Mutational analysis of a minibinder against cyclic pyranopterin monophosphate synthase

The starting design is a helical minibinder of 77 residues that sits with its first and third helices against bacterial cyclic pyranopterin monophosphate synthase, an enzyme of molybdenum cofactor biosynthesis. All structures and binding outcomes described here are computed, and none is measured.

Target sequence: MSGFTHFDAEGRAVMVDVSDKAETERTATAAATVRMQPETLRLILEGGVKKGDVLSVARLAGIMGAKRTPDLIPLCHPLALTSVKVDLRCDPERNAVDVTATCKLKGQTGVEMEALTAVTVAALTVYDMCKAVDRGMTITDVRLLHKAGGKSGVWDASGTQAGDSAASESNPGAA

Starting design: GKTVYEKIEEVVNRFFDEGSISAKEAIKEIYEVIMNYLQENPGKVSPEEIELLFRILRQLMDLIGVTEEEFEEIVKQ

The two are predicted to dock like this:
Amino acid sequence: MSGFTHFDAEGRAVMVDVSDKAETERTATAAATVRMQPETLRLILEGGVKKGDVLSVARLAGIMGAKRTPDLIPLCHPLALTSVKVDLRCDPERNAVDVTATCKLKGQTGVEMEALTAVTVAALTVYDMCKAVDRGMTITDVRLLHKAGGKSGVWDASGTQAGDSAASESNPGAA
Amino acid sequence: GKTVYEKIEEVVNRFFDEGSISAKEAIKEIYEVIMNYLQENPGKVSPEEIELLFRILRQLMDLIGVTEEEFEEIVKQ
């Protein structure tokens, strides 16, 4: 029997049976923004942070964070992710680093929490590595951009829901 | 050229996503990636980045279940 533990009104462990759900390709893309001073962004771009390459370290931290989601989010169960991709882009016009993450698995549960965790941990890593020069950085706009798979189909932040073919075109999250 | 972090990422993906290497082999490969990076860049890697790389290694050991004792055996080889 496949399933996971839940709790009733008295705190008793109850197994939730998910065996009827089809195993499908499940994907989710999330985003976050780290806003900073122009000088901080320049330092990141020029490789002037002595601790290491900020964007590369944050990317790896995000991948590791996605895989630790069940250790951090009490209602998330361990999942066998087949892919975690994290991208960080510097935007000098906004003085920001934009983070996106796409998580995939073939299974019975969605992966939006894993994608959200990935971008959050990557953003925290940017903050941590640069905080000595910019304590005022903010992490904002942590959000889901897109999900696909399962019975609910495709969802994206533009308002598209299950059954809309436009959602596949709206998953260019790398932009 | 791939960065040292991209090379580490590739080993992590082979362990978790492909399942094509064992936990001990993954840690051995990551250790070798780090050591090769340091050897190829003498005097160019700050003490802070060196510390970061080995902290990443220890976090990965914890994530995939390789003990310090197992790591010491890996390093002696």

The binder's Tyr5, Ile8, Leu52, Ile56 and Leu60 cover a largely nonpolar strip formed by the target's Val57, Leu60 and Met64. Around it, the binder's Glu6 and Glu9 form salt bridges with the target's Arg59, Asp17 with Lys67, and Asp62 with Arg68. Each variant is built on and compared with the reference, meaning the best design so far, which is initially the starting design.

Variant 1. The predicted affinity conferred by aspartate in place of Glu9 falls far below that of the reference. Glu9, in the first helix, pairs with the target's Arg59 and lies against its Ile63. Aspartate keeps the salt bridge but meets the target's Leu60 instead of Ile63, while the binder's Glu49 and Ile56 lose their contacts with the target's Lys51 and Leu60. Charge alone seems insufficient: the shorter side chain may reach the arginine only by shifting the binder.

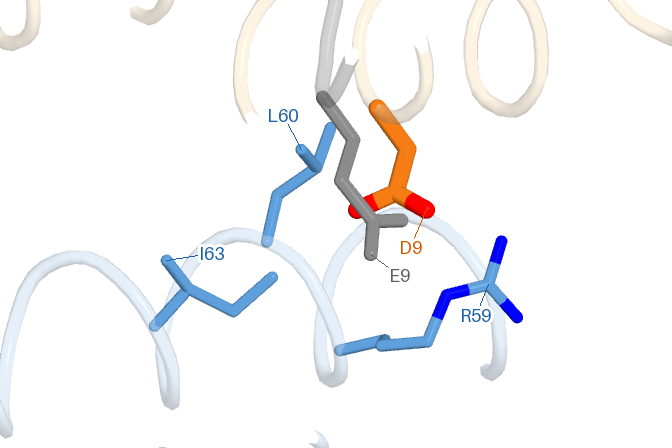
Aspartate in place of Glu9 near Arg59, Leu60 and Ile63, with the old side chain in gray, the new one in orange and target residues in blue. These views use one predicted model apiece and draw its polar contacts as dashes; a bond that most other predictions lack is treated as absent in the text.

Variant 2. Consider tyrosine in place of Gln59. Relative to the reference, the binder's predicted affinity is lowered. Gln59, in the third helix, rests against the target's Met64, and its backbone forms a hydrogen bond with Arg68. Tyrosine touches both residues but lacks that bond, suggesting that the rigid ring fits less well than a flexible chain.

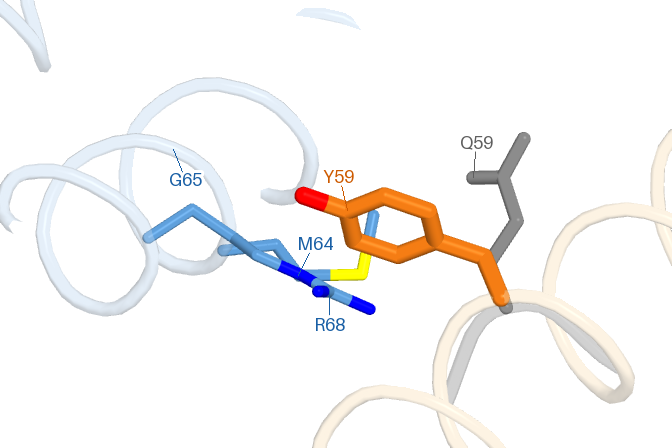
Tyrosine in place of Gln59, with the target's Met64, Gly65 and Arg68.

Variant 3. Taken together, asparagine in place of Tyr5, tyrosine in place of Glu6, methionine in place of Ser46 and asparagine in place of Gln59 are predicted to disfavor binding strongly. In the reference, Tyr5 covers the target's Asp53, Ser56 and Val57, Glu6 pairs with Arg59, the loop residue Ser46 bonds to the backbone of Lys50, and Gln59 meets Met64 and Arg68. The variant cannot be placed reliably on the target, so its contacts are unknown, and no single mutation can be blamed.

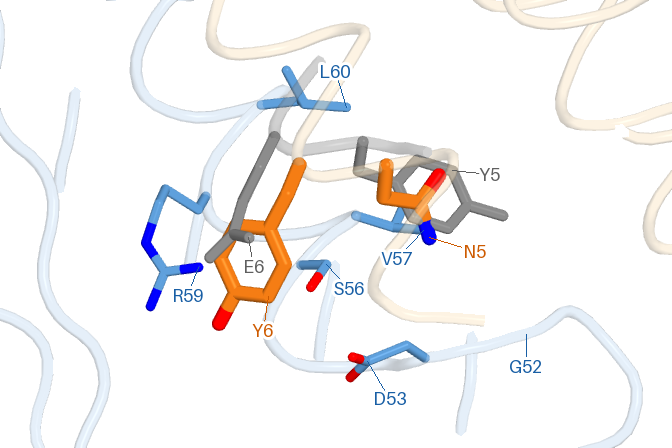
Asparagine in place of Tyr5 and tyrosine in place of Glu6, with the target's Gly52, Asp53, Ser56, Val57, Arg59 and Leu60.

Variant 4. With tyrosine in place of Leu63, the computed affinity trails that of the reference by a wide margin. Leu63, in the third helix, lies against the target's Arg68. The tyrosine variant has no well-defined binding position. A large ring with a polar tip may not fit here, although no dependable contacts are available to confirm this.

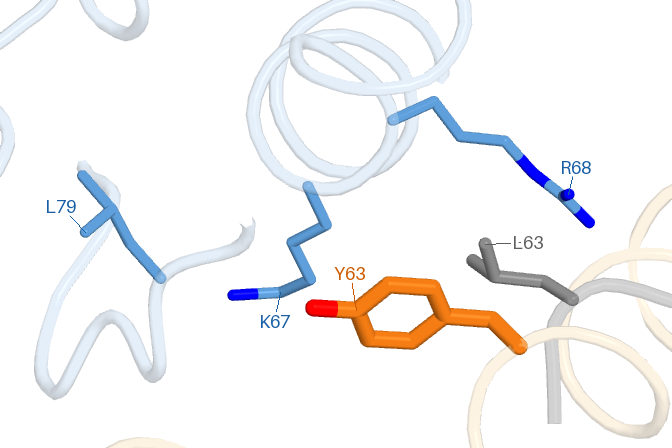
Tyrosine in place of Leu63, with the target's Lys67, Arg68 and Leu79.

Variant 5. Consider phenylalanine in place of Gln59. Modelled affinity drops sharply relative to the reference. The ring gives up both the contact with the target's Met64 and the backbone hydrogen bond to Arg68, which it now only grazes. Greater hydrophobicity presumably helps little if the side chain cannot settle against the methionine.

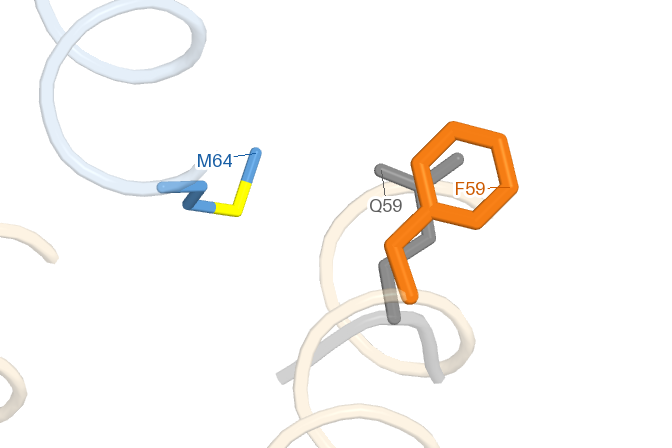
Phenylalanine in place of Gln59, with the target's Met64.

Variant 6. Taken on its own, arginine in place of Gln39 appears to favor binding in the prediction. The position lies in the second helix, and neither side chain makes a persistent contact with the target, so the contacts do not explain the gain. An effect on the binder's own fold or surface charge is possible. This variant becomes the reference.

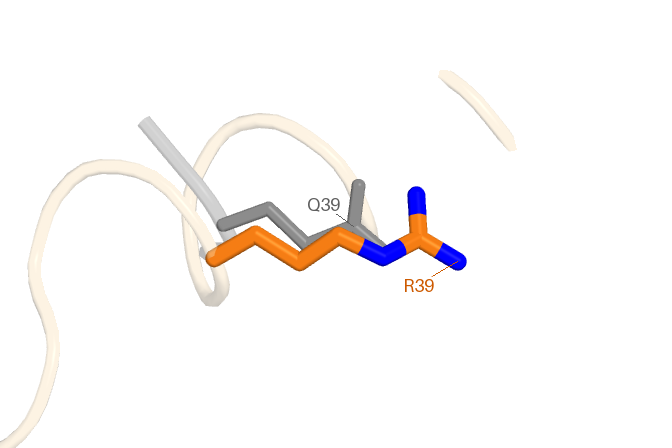
Arginine in place of Gln39, with no target residue near enough to be drawn.

Variant 7. The expected affinity conferred by isoleucine in place of Phe16 is far below that of the reference. Both side chains reach from the first helix to the target's Lys67, but distant contacts disappear: the hydrogen bonds from the binder's Thr3 to Ser56 and from Ser46 to the Lys50 backbone, and the contact of Glu48 with Lys51. A smaller, branched side chain may support the binder's overall position less well than a flat ring.

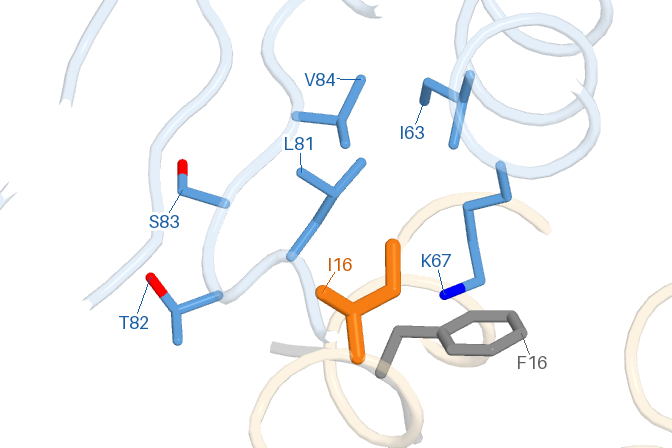
Isoleucine in place of Phe16, with the target's Ile63, Lys67, Leu81, Thr82, Ser83 and Val84.

Variant 8. Consider tryptophan in place of Gln59. Against the reference, predicted affinity is greatly lowered. Gln59 in the present reference contacts only the target's Met64, whereas tryptophan spreads over Ala61, Met64, Gly65 and Arg68 and restores the backbone hydrogen bond to Arg68. However, the binder's Thr3 loses its bond to Ser56, and Glu48 parts from Lys51. The bulky ring may gain local contact at the expense of the fit elsewhere.

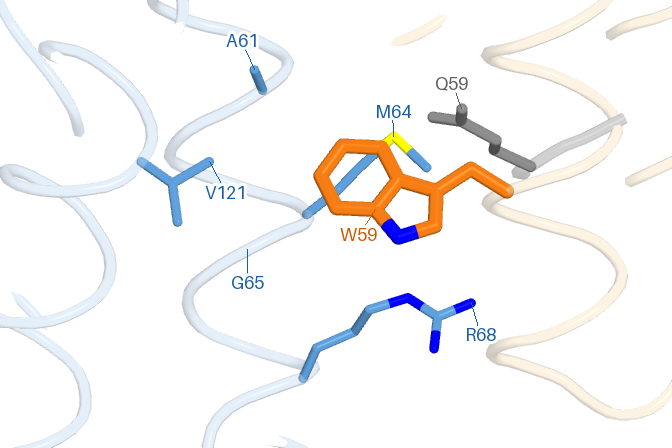
Tryptophan in place of Gln59, with the target's Ala61, Met64, Gly65, Arg68 and Val121.

Variant 9. By itself, phenylalanine in place of Tyr5 is predicted to disfavor binding. Either ring, early in the first helix, lies against the target's Ser56 and Val57, but the nearby bond from the binder's Thr3 to Ser56 is lost. The tyrosine hydroxyl may help organize this polar edge, though it shows no hydrogen bond of its own to the target.

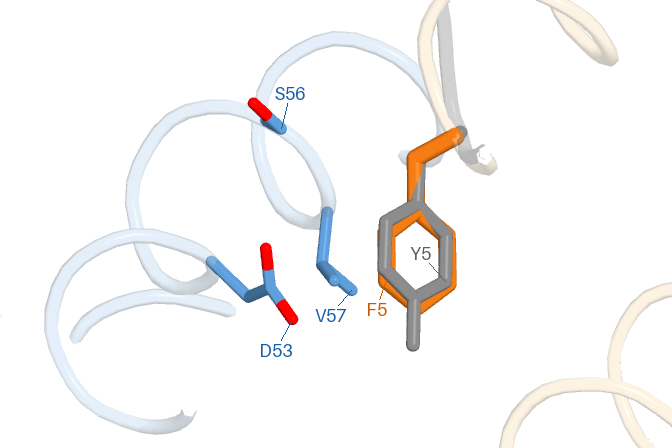
Phenylalanine in place of Tyr5, with the old binder laid onto the new pose and the target's Asp53, Ser56 and Val57 shown.

Variant 10. The predicted affinity conferred by tryptophan in place of Phe16 exceeds that of the reference. Tryptophan retains the contact with the target's Lys67 and extends to Ile63, while the binder's neighboring Asp17 gains a salt bridge with Lys85. Together with the isoleucine result, this suggests that a broad aromatic face suits the nonpolar surface offered by Ile63 and the lysine's hydrocarbon chain. This variant becomes the reference.

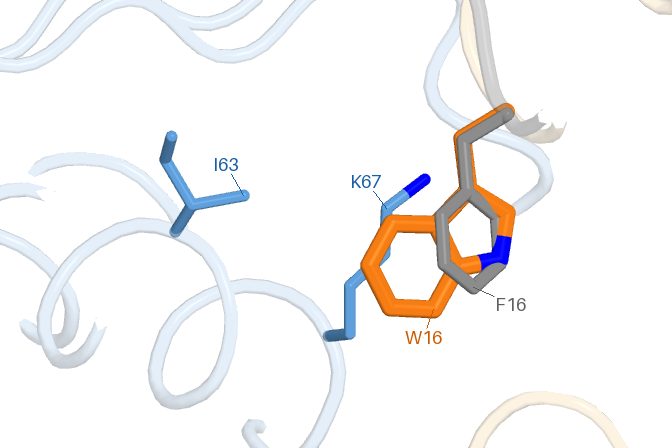
Tryptophan in place of Phe16, with the target's Ile63 and Lys67.

Variant 11. Consider proline in place of Glu6. The binder's computed affinity falls relative to the reference. Glu6 lies against the target's Ser56 and pairs with Arg59. Proline only brushes Ser56 and cannot form the salt bridge, and the bond from the binder's Thr3 to Ser56 also disappears. The missing charge is a likely cause, and proline may additionally distort the first helix.

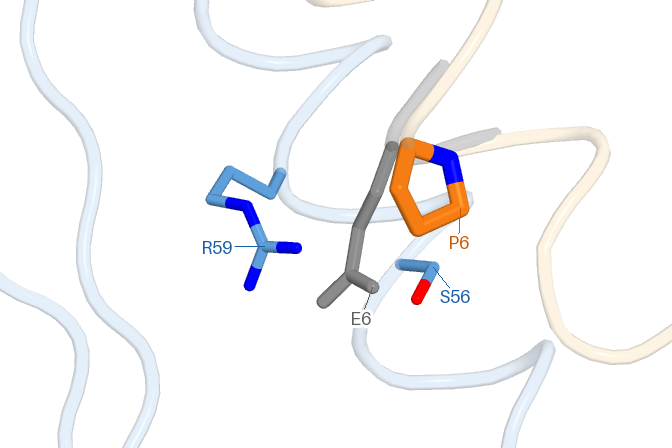
Proline in place of Glu6, with the target's Ser56 and Arg59.

Variant 12. Taken together, asparagine in place of Thr3, histidine in place of Asn13, isoleucine in place of Val33 and methionine in place of Gln59 are predicted to favor binding. Asn3, in the opening loop, keeps the hydrogen bond to the target's Ser56 but loses threonine's packing against Asp53 and Ser56. His13, in the first helix, lightly touches Ile63, Val84 and Lys85, where asparagine grazed only Lys85. Position 33, in the second helix, still has no lasting target contact. Met59 rests against Met64 as glutamine did, with a less polar side chain. The binder's Tyr5 and Glu9 also gain contact with the target's Leu60. Better coverage of the nonpolar strip may explain the gain, but no one mutation can be credited. All four carry forward into the new reference.

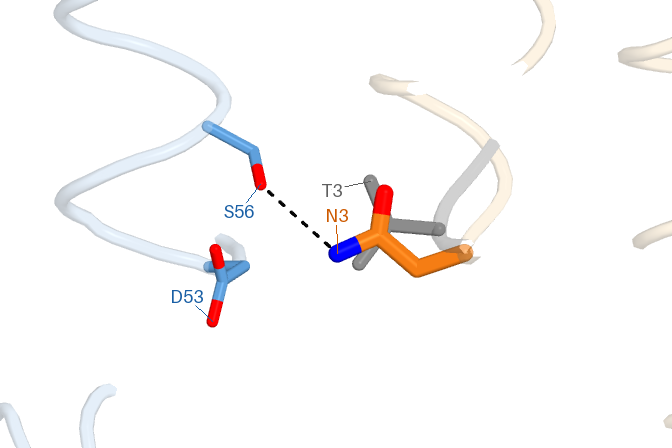
Asparagine in place of Thr3, with the target's Asp53 and Ser56.

Variant 13. With valine in place of Leu63, the modelled affinity is far lower than that of the reference. Leu63 now lies against the target's Met64 and Arg68, while valine meets Lys67 and Arg68 and loses Met64. Valine is shorter and less suited to a helix. Since tyrosine also fares poorly, the position appears to need leucine's intermediate size and shape.

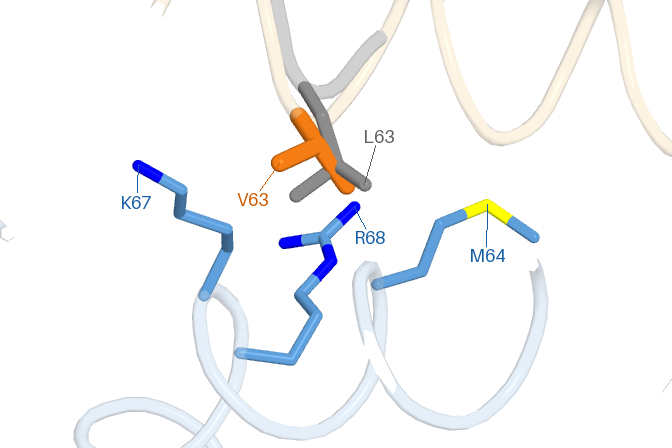
Valine in place of Leu63, with the target's Met64, Lys67 and Arg68.

Variant 14. Consider methionine in place of Ile8, glutamine in place of Asp17, aspartate in place of Glu49 and glutamine in place of Met59. Relative to the reference, predicted affinity is lowered. Met8 makes only slight contact with the target's Leu60, against which isoleucine sat firmly. Gln17 leaves Thr82 for hydrogen bonds to Ser83 and the Val84 backbone. Asp49 trades contact with Lys51 and Gly52 for a salt bridge with Lys50. Gln59 keeps Met64 and adds the backbone bond to Arg68. Meanwhile the binder's Tyr5 loses the target's Gly52 and Leu60, and Glu9 also loses Leu60. The new polar bonds apparently do not offset the lost packing, although individual effects cannot be separated.

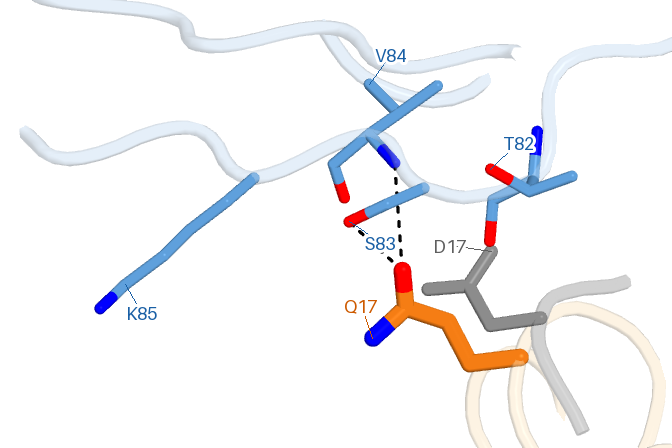
Glutamine in place of Asp17, with the target's Thr82, Ser83, Val84 and Lys85.

Variant 15. Taken on its own, valine in place of Glu48 appears roughly neutral for predicted binding. Both side chains, near the start of the third helix, lie against the target's Lys51. Glutamate forms no salt bridge there, which may be why its charge is dispensable. The reference is unchanged.

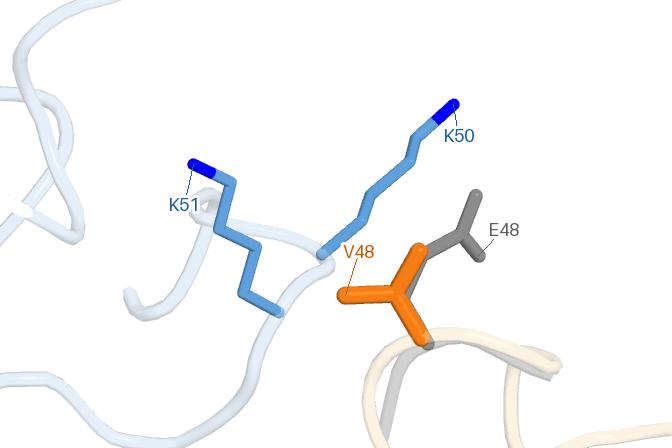
Valine in place of Glu48, with the target's Lys50 and Lys51.

The best design overall is variant 12, which differs from the start by Asn3, His13, Trp16, Ile33, Arg39 and Met59. Its interface is modelled with confidence, and it is predicted to bind far better than the starting design.

Final design: GKNVYEKIEEVVHRFWDEGSISAKEAIKEIYEIIMNYLRENPGKVSPEEIELLFRILRMLMDLIGVTEEEFEEIVKQ

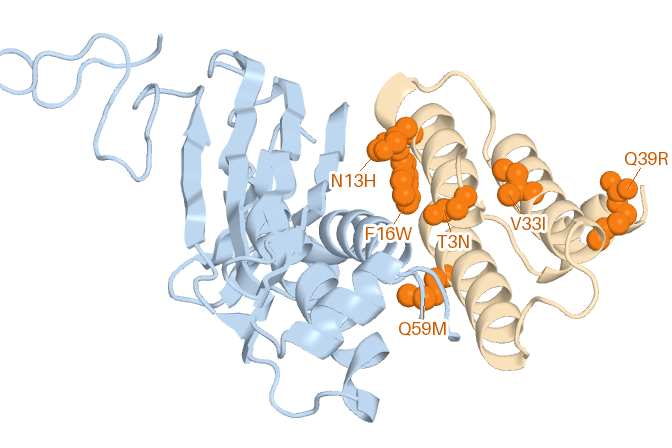
The final complex, with the target in pale blue, the binder in pale orange and the side chains that differ from the start as orange spheres.

The predictions favor close nonpolar coverage of the target's Val57, Leu60, Ile63 and Met64, supplied by the binder's Tyr5, Ile8, Trp16, Leu52, Ile56, Met59, Leu60 and Leu63. They prefer tyrosine to phenylalanine at binder position 5, a large aromatic ring at 16, flexible methionine or glutamine at 59, and leucine at 63. Glutamates at 6 and 9 suit the target's Arg59. The favored design also keeps Asp62 paired with the target's Arg68, and hydrogen bonds from Asn3 to Ser56 and from Ser46 to the Lys50 backbone, while position 48 tolerates valine. The predictions disfavor aromatic rings at binder position 59, tyrosine or valine at 63, isoleucine at 16, aspartate at 9 and proline at 6, and they caution against changes that add local contacts while loosening the rest of the interface.